Client: The site I'm looking at includes a cysteine, on the ribosomal processing cysteine protease Prp from the Terrabacteria group. The binder is a nanobody, and numbering runs sequentially along each chain, not by an antibody scheme.

Target: MIEACIRTKRDKIVSYEISGHAESGEYGHDVVCAAVSVLSITTANNIYEMAHIKPVTQMEDGYLYVEIPLSIPEKQGVLAQTLLEAFANSMKAVEKSYGQYITLKFENGGQ

Starting nanobody: QGQLVESGGGLVQPGGSLRLSCADAGDFFGLYVLAWYRQAPGKERELVARITNSGSTNYADFVKGRFTISRDNAKSTLYLQMNSLKPEDTAMYYCARKYPFSPPDSYSYWGQGTRVTVSA

In silico complex, binder last:
């Protein structure tokens, strides 16, 4: 089972955290494994390459944590939020289609 | 779509050393879980060592401190330092990468391998 948590603060995405492993052997399971891996990695890379923000990252086998630095220029912040919102929307679509393999949670860290 | 290309294999005497390299032309090297596997003639492919982005390492029991896995994310290169080599280390050595959320032993992209022969 893969568990994903997207955290917001003041209605902005500030971090995402993904843990667990896909189980091998079934078509839907392989699709979720690939989708989550690619979406989560490329979002972090695009924040770095396109928004010019180096996210705080921690990665182990079956674990990824990505966090946006607290102080960033306004234009870069808008680009980063666009990429993070696209990531969240894509993850919702994955859960809708494959909800038996992934749990997606949104947590609000206050105002 | 990076390519994994191994190098550094060869013929070496027992007790000798070799350093294997694996170059990845891909753009996402620093985020993958990376590993070395080996396959001796007539045997199944087996894990030698793995390393995460954070540098956490895991070794097969038969390594017993003789090998060291490392990665240089700036050069997109994975290494295996092999010391105190034994005849039973003779095999084709492969580098591999997996997505972080793929099953722990399910590597989806492999190099073509480099041959290591340990003989007197």
């Amino acid at each position: 089972m893969i568990e994903a948590c997207i955290r917001t603060k003041r209605d902005k995405i500030v971090s995402y955290e993904i843990s667990g492993h896909a189980e091998s052997g079934e078509y839907g399971h392989d699709v979720v494994c690939a989708a989550v891996s690619v979406l989560s990695i490329t979002t972090a890379n695009n924040i770095y390459e396109m928004a010019h923000i180096k996210p705080v990252t921690q990665m182990e086998d079956g674990y990824l944590y990505v966090e946006i630095p607290l102080s960033i220029p306004e234009k870069q912040g808008v680009l980063a939020q666009t990429l993070l919102e696209a990531f969240a929307n894509s993850m919702k679509a994955v859960e809708k289609s494959y909800g038996q393999y992934i749990t997606l949670k949104f947590e609000n860290g206050g105002q | 779509q990076g390519q994994l290309v191994e190098s550094g294999g060869g013929l070496v005497q027992p007790g000798g050393s070799l350093r294997l390299s694996c170059a990845d032309a891909g753009d996402f090297f620093g985020l993958y879980v990376l590993a070395w596997y080996r396959q001796a003639p007539g045997k199944e492919r087996e894990l030698v060592a793995r390393i995460t982005n954070s540098g956490s390492t895991n070794y097969a029991d038969f390594v017993k401190g003789r090998f060291t896995i490392s990665r240089d994310n700036a050069k997109s290169t994975l290494y295996l330092q092999m010391n105190s080599l034994k005849p039973e280390d003779t095999a084709m050595y492969y580098c591999a990468r997996k997505y972080p959320f793929s099953p722990p032993d399910s590597y989806s992209y492999w190099g073509q391998g480099t041959r290591v022969t340990v003989s007197a």

Consultant: Every structure and binding outcome here is a computed prediction, not a measurement. Initially, the binder's CDR3 loop lies near target Cys33, CDR1 meets the helix around target Ile41, and CDR2 faces target Met59 to Asp61. Each round makes substitutions in the running best nanobody and is compared with it.

Client: Round one is S56D with S102Y. Ser56 grazes target Glu60, and Ser102 grazes target His21, Cys33 and Ser37. Keep or toss, binding-wise?

Consultant: Toss; predicted binding worsens. No reliable pose emerges, so the contacts cannot say which substitution is responsible.

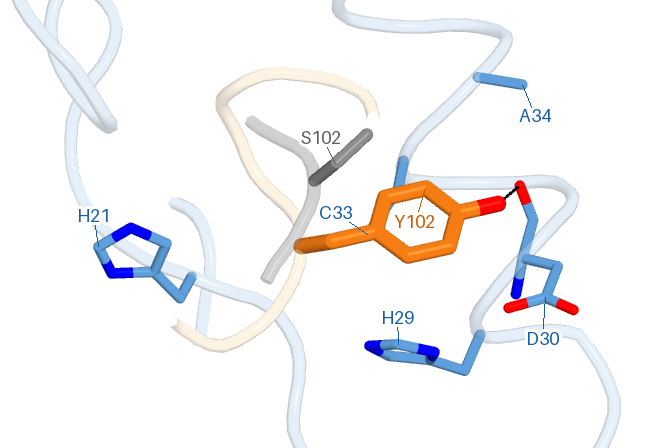
S102Y near target His21, Cys33 and Ala34, with the old side chain gray, the new one orange and target residues blue. These views use one predicted model apiece and draw its polar contacts as dashes; only those that persist from model to model count as bonds in the text.

Client: Pro100 rests on target Ile41 and Met59 and shares a backbone hydrogen bond with Gly62. How does P100H alter the interaction?

Consultant: It leaves the predicted interaction about the same, so proline stays. Histidine retains those contacts and adds hydrogen bonds to target Ser37, Glu60 and Tyr63. Packing lost at binder Phe28, Val33 and Tyr99 may offset the gains.

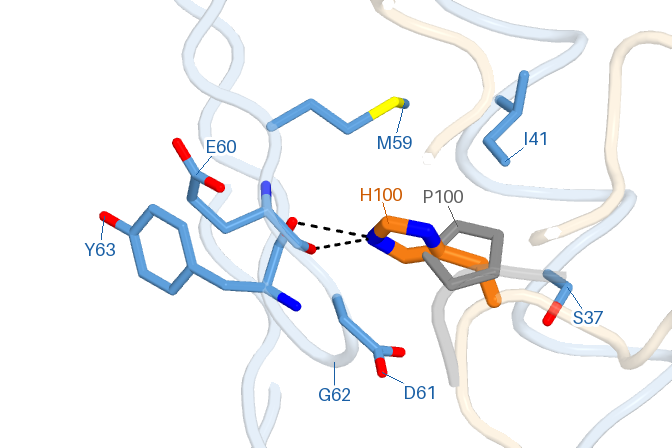
P100H among target Ser37, Met59, Glu60 and Gly62.

Client: Phe101 nestles among target Ile18, Ser19, Val36, Ser37, Gly62, Tyr63 and Leu64, its backbone hydrogen-bonded to Ala22 and Ser37. Characterise the effect of F101E.

Consultant: Strongly unfavourable: modelled binding suffers badly, with no dependable pose. Burying a charge in this largely nonpolar pocket probably means stripping away its water with little compensation.

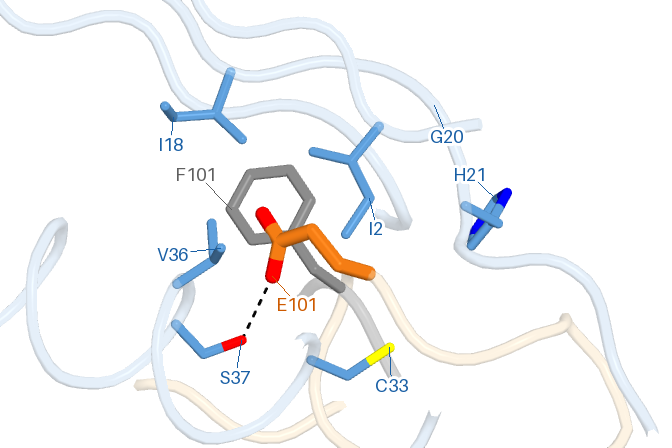
F101E with target Ile2, Ile18 and Val36.

Client: Leu31 touches target Ile41 and Met59, while Tyr99 lies against target Ser37 and Val38. What verdict would you give L31M with Y99W?

Consultant: Favourable; predicted binding goes up, and this becomes the running best. Met31 touches target Val38 and Ile41, and Trp99 covers target Cys33 and Ala34 as well as Ser37 and Val38. The broader ring plausibly buries more of the helix, though neither substitution can be credited alone.

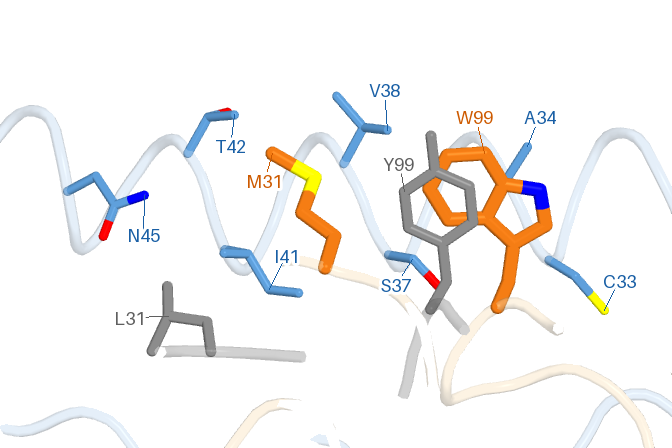
Y99W and L31M along target Cys33, Ala34, Val38 and Ile41.

Client: Phe101 now also reaches target Ile2, and Pro103 leans on target Ala22. F101Q with P103F: keep or toss?

Consultant: Toss; computed binding worsens sharply, and the pose is uncertain. Glutamine is uncharged but may still be too polar for the pocket, and the bulk at 103 could contribute.

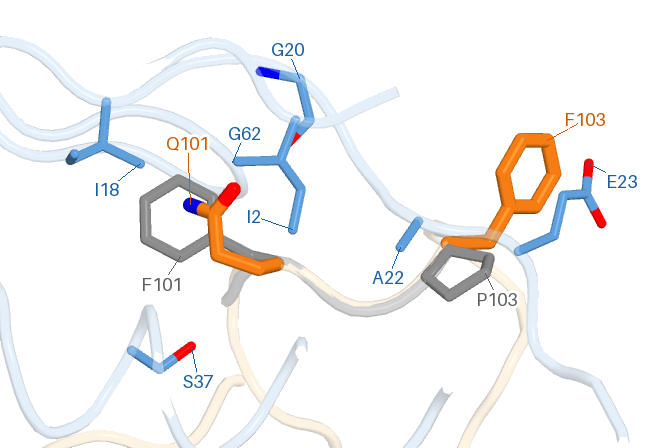
F101Q and P103F near target Ile2, Ile18 and Ala22.

Client: Trp99 covers the target helix from Cys33 to Val38, and Ser102 touches that cysteine. How do W99D and S102L alter the interaction?

Consultant: The predicted interaction is roughly unaltered, and the running best stands. Asp99 hydrogen-bonds to target Ser37, and Leu102 meets target Ala34. The pose shifts, bringing binder Phe28 against target Tyr48 and Lys54, which may help make up for the missing ring.

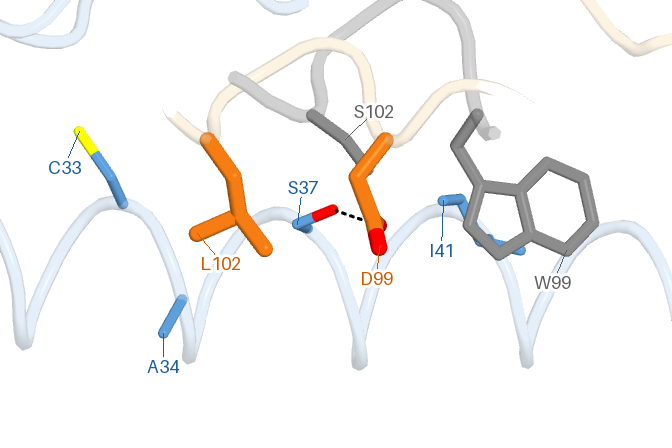
W99D and S102L near target Ala34 and Ser37, with the old binder laid onto the new pose.

Client: Phe101 occupies its pocket, and Pro104 rests on target His21. What is the effect of F101L with P104D?

Consultant: Very unfavourable: expected binding suffers greatly. With no trustworthy pose, the cause is open; a smaller pocket residue, a looser loop or the new charge could each matter.

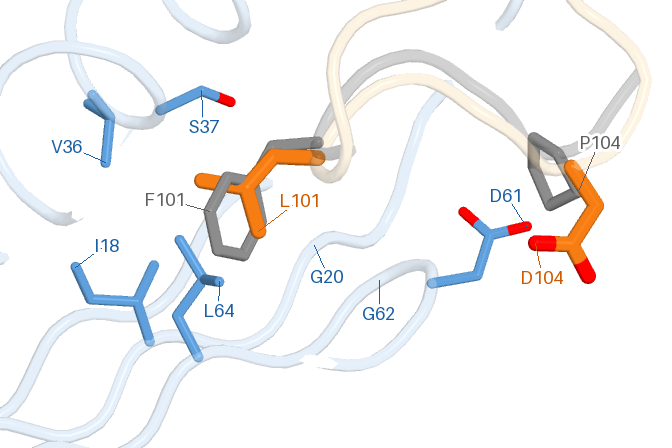
F101L and P104D with target Ile18, Val36 and Asp61.

Client: Met31 contacts target Val38 and Ile41, and Trp99 lies along the same helix. Your verdict on M31L with W99G?

Consultant: Unfavourable; predicted binding goes down. Leu31 returns to target Ile41 and Met59, Gly99 only brushes target Ser37, and binder Arg50 loses its salt bridge to target Asp61. Uncovering the helix is a likely cost, though it isn't isolated.

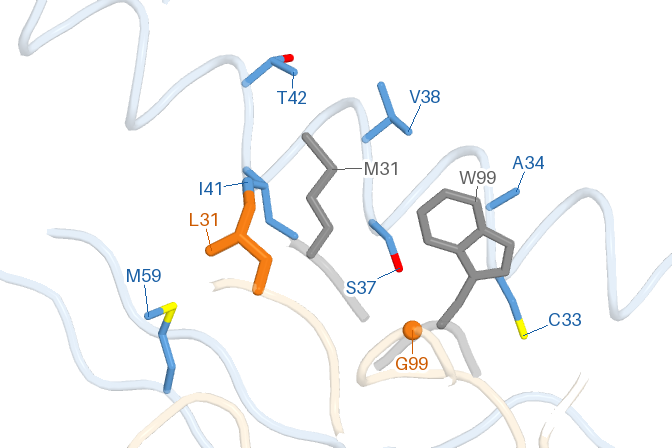
M31L and W99G beside target Ser37, Val38, Ile41 and Met59.

Client: Ser56 hydrogen-bonds to target Glu60, and Phe101 sits in the pocket by target Ile18 and Val36. Keep or toss S56T with F101L?

Consultant: Toss; modelled binding worsens. Thr56 preserves the hydrogen bond. Leu101 stays in the pocket, gaining target Cys33 and Leu64 but losing Ser37 and Tyr63. This suggests that hydrophobicity alone cannot replace the flat ring, although threonine may share the blame.

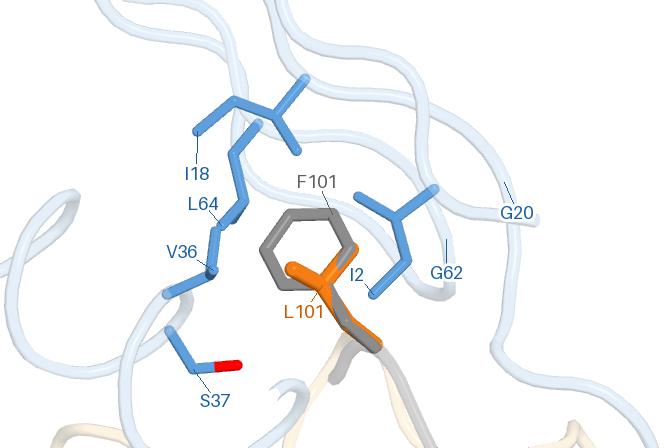
F101L among target Ile2, Ile18, Val36 and Leu64.

Client: Again Met31 meets target Val38 and Ile41, and Trp99 spans target Cys33 to Val38. What do M31L and W99D do to the interaction?

Consultant: The predicted interaction is diminished. In a shifted pose, Asp99 hydrogen-bonds to target Ser37, and Leu31 moves to target Ala44, Thr57 and Met59. Binder Asp27 approaches target Glu49, possibly causing repulsion. Since W99D was tolerated alongside S102L, the accompanying substitution seems to matter.

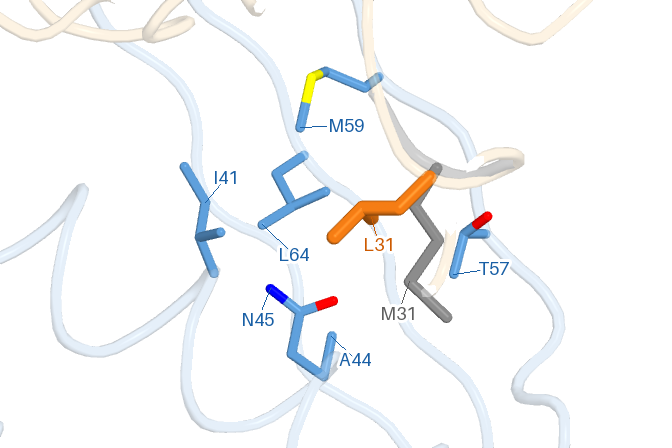
M31L near target Ala44, Thr57 and Met59, with the old binder laid onto the new pose.

Client: Pro103 sits against target Ala22. How would you characterise P103S?

Consultant: Neutral: computed binding is essentially unaltered, and proline is retained. Serine only skims target His21, Ala22, Ser24 and His29, so the proline ring probably contributes little here.

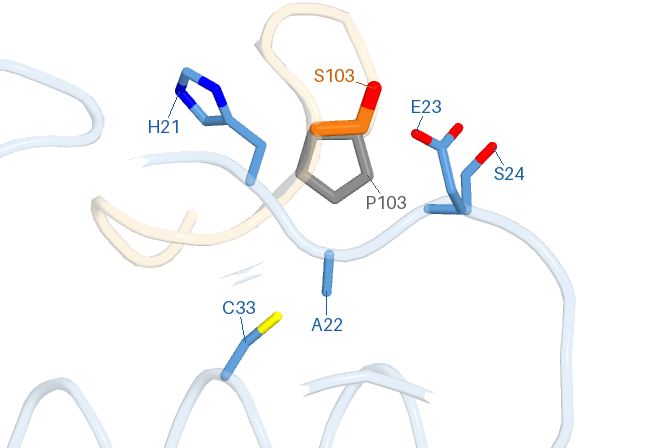
P103S beside target His21, Ala22 and Ser24.

Client: Binder Val33 touches target Asp61. What's the verdict on V33P?

Consultant: Unfavourable; expected binding goes down. Proline still touches that aspartate, but binder Arg50 loses its salt bridge to it, and CDR1 contacts rearrange. Proline restricts the backbone and lacks an amide hydrogen, so it may disturb its neighbours.

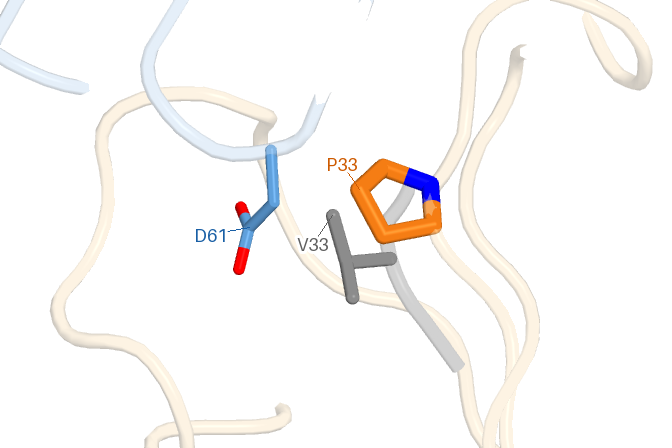
V33P next to target Asp61.

Client: Lys98 forms a salt bridge with target Asp61. K98R: keep or toss?

Consultant: Keep; predicted binding improves, giving a new running best. Arginine maintains the bridge, the backbones of binder Pro100 and Ser102 gain hydrogen bonds to target His21, and binder Pro103 reaches target His29. Arginine's broad, flat charged group may hold the aspartate in a way that seats CDR3 better.

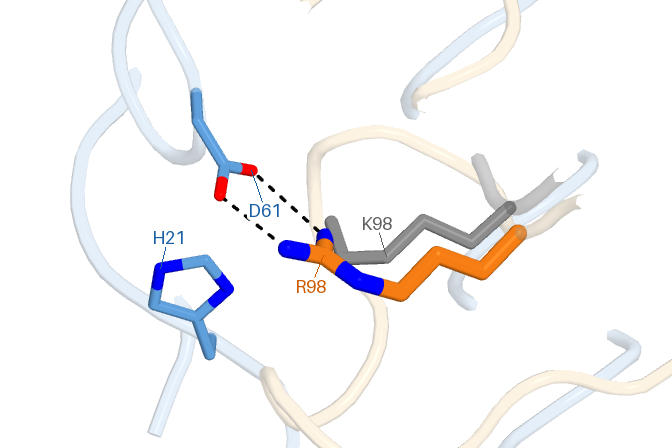
K98R with target His21 and Asp61.

Client: Pro100 now hydrogen-bonds through its backbone to target His21 and Gly62. How does P100Y change the interaction?

Consultant: The modelled interaction is greatly diminished. Tyrosine contacts target Met59 and hydrogen-bonds to Ser37, Glu60 and Tyr63, but both earlier bonds disappear. Histidine, tolerated in the starting design, kept the Gly62 bond, so the longer ring may be levering the backbone out of place.

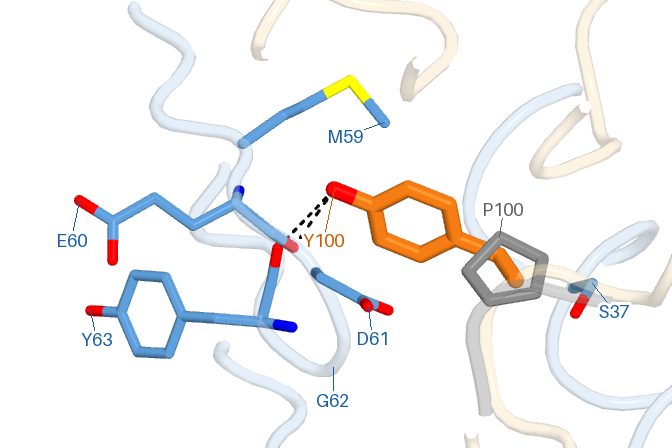
P100Y among target Met59, Glu60, Gly62 and Tyr63.

Client: Thr52 presses against target Asp61, and Arg98 pairs with its charge. Characterise T52S with R98S.

Consultant: Unfavourable: predicted binding suffers. Ser52 hardly reaches the aspartate, Ser98 has no lasting contact, and binder Pro100 loses its bond to target His21. The missing salt bridge is a likely cause, but the two substitutions aren't separated.

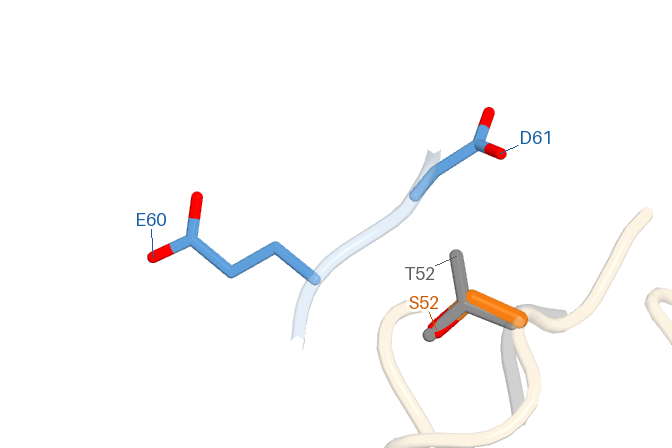
T52S beside target Glu60 and Asp61.

Client: In the running best, Arg50 only grazes target Asp61. What verdict does R50Y get?

Consultant: Neutral; computed binding is about flat, so arginine stays. Tyrosine makes no persistent contact with the target. With binder Arg98 engaging the aspartate, there was probably little to lose at position 50.

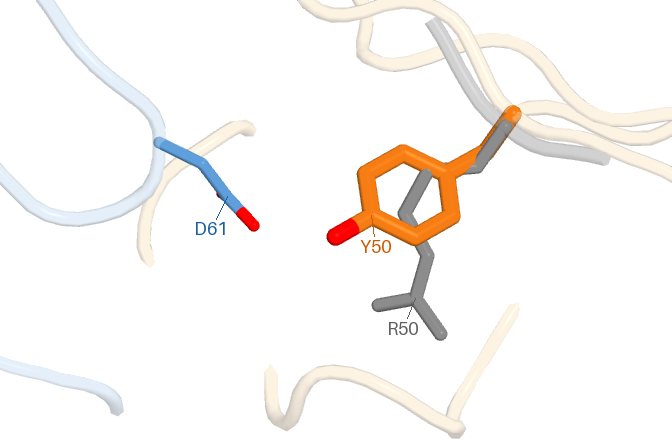
R50Y near target Asp61.

Client: Gly30 has no stable contact, while Ser54 hydrogen-bonds to target Glu60 and the backbone of Met59. Keep or toss G30F with S54G?

Consultant: Keep; predicted binding improves, and both join the running best. Phe30 lies on target Ile41, the Gly54 backbone hydrogen-bonds to target Glu60, and binder Thr52 also settles against that glutamate. Extra nonpolar burial, a more accommodating CDR2 turn, or both could explain it.

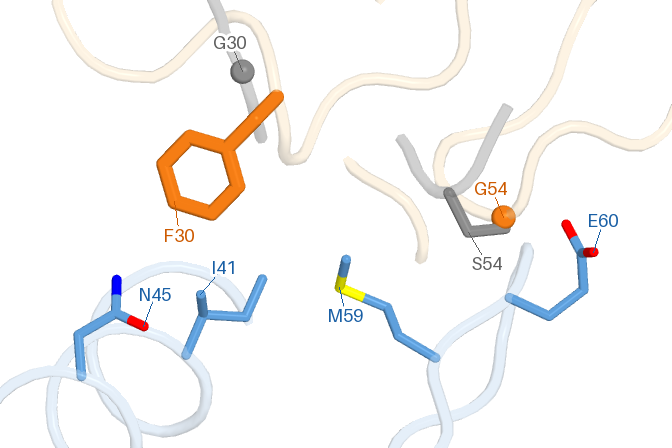
S54G and G30F with target Ile41, Met59 and Glu60.

Client: Phe30 touches target Ile41. Asn53 lies against target Met59 and Glu60, hydrogen-bonding to the backbone of Glu60 and Asp61. How do F30L and N53Q alter the interaction?

Consultant: The predicted interaction is diminished. Leu30 makes no sustained contact, and Gln53 keeps only target Met59. Leucine may lack the reach, while glutamine may be too long for those hydrogen bonds; either could account for the decline.

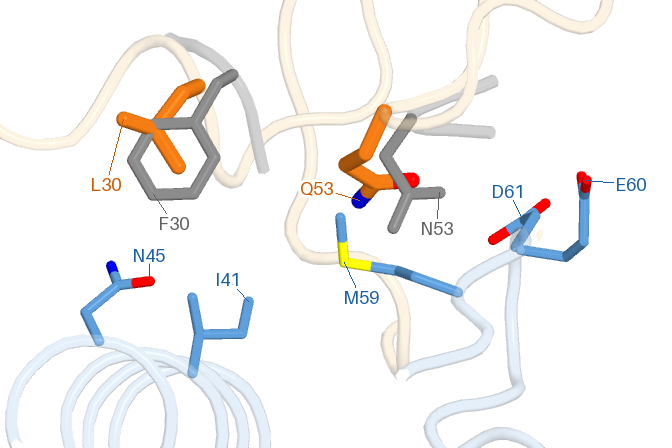
N53Q and F30L near target Ile41, Met59, Glu60 and Asp61.

Client: Which design comes out best overall?

Consultant: The one carrying G30F, L31M, S54G, K98R and Y99W. It is predicted to bind far better than the start, with moderate confidence in the modelled interface.

Its sequence: QGQLVESGGGLVQPGGSLRLSCADAGDFFFMYVLAWYRQAPGKERELVARITNGGSTNYADFVKGRFTISRDNAKSTLYLQMNSLKPEDTAMYYCARRWPFSPPDSYSYWGQGTRVTVSA

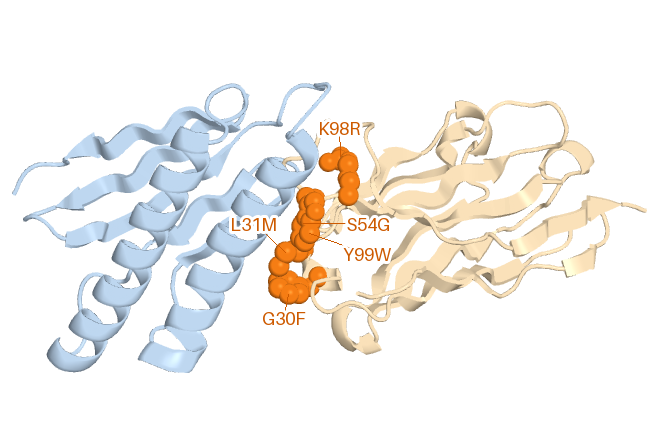
The whole final complex, with the target pale blue, the binder pale orange and side chains that differ from the start as orange spheres.

Client: So what does this target want from a binder?

Consultant: The predictions favour an interface built around CDR3. Binder Phe101 fills the pocket lined by target Ile2, Ile18 and Val36, and every round replacing it fared worse. Arginine at 98 suits target Asp61 better than lysine, and proline at 100 keeps backbone bonds to target His21 and Gly62.

Along the target helix from Cys33 to Ile41, they favour large nonpolar side chains: binder Trp99, Met31 and Phe30. Around target Glu60, they favour compact hydrogen-bonding residues: binder Thr52, Asn53 and, through its backbone, Gly54. Both patterns rest on paired substitutions, so individual contributions are less certain. Binder positions 50 and 103 each tolerated a single substitution.

The predictions argue against a polar or smaller residue at 101, tyrosine at 100, proline at 33, and probably losing the positive charge at 98. Added contacts alone are a poor guide, especially when they displace existing backbone hydrogen bonds.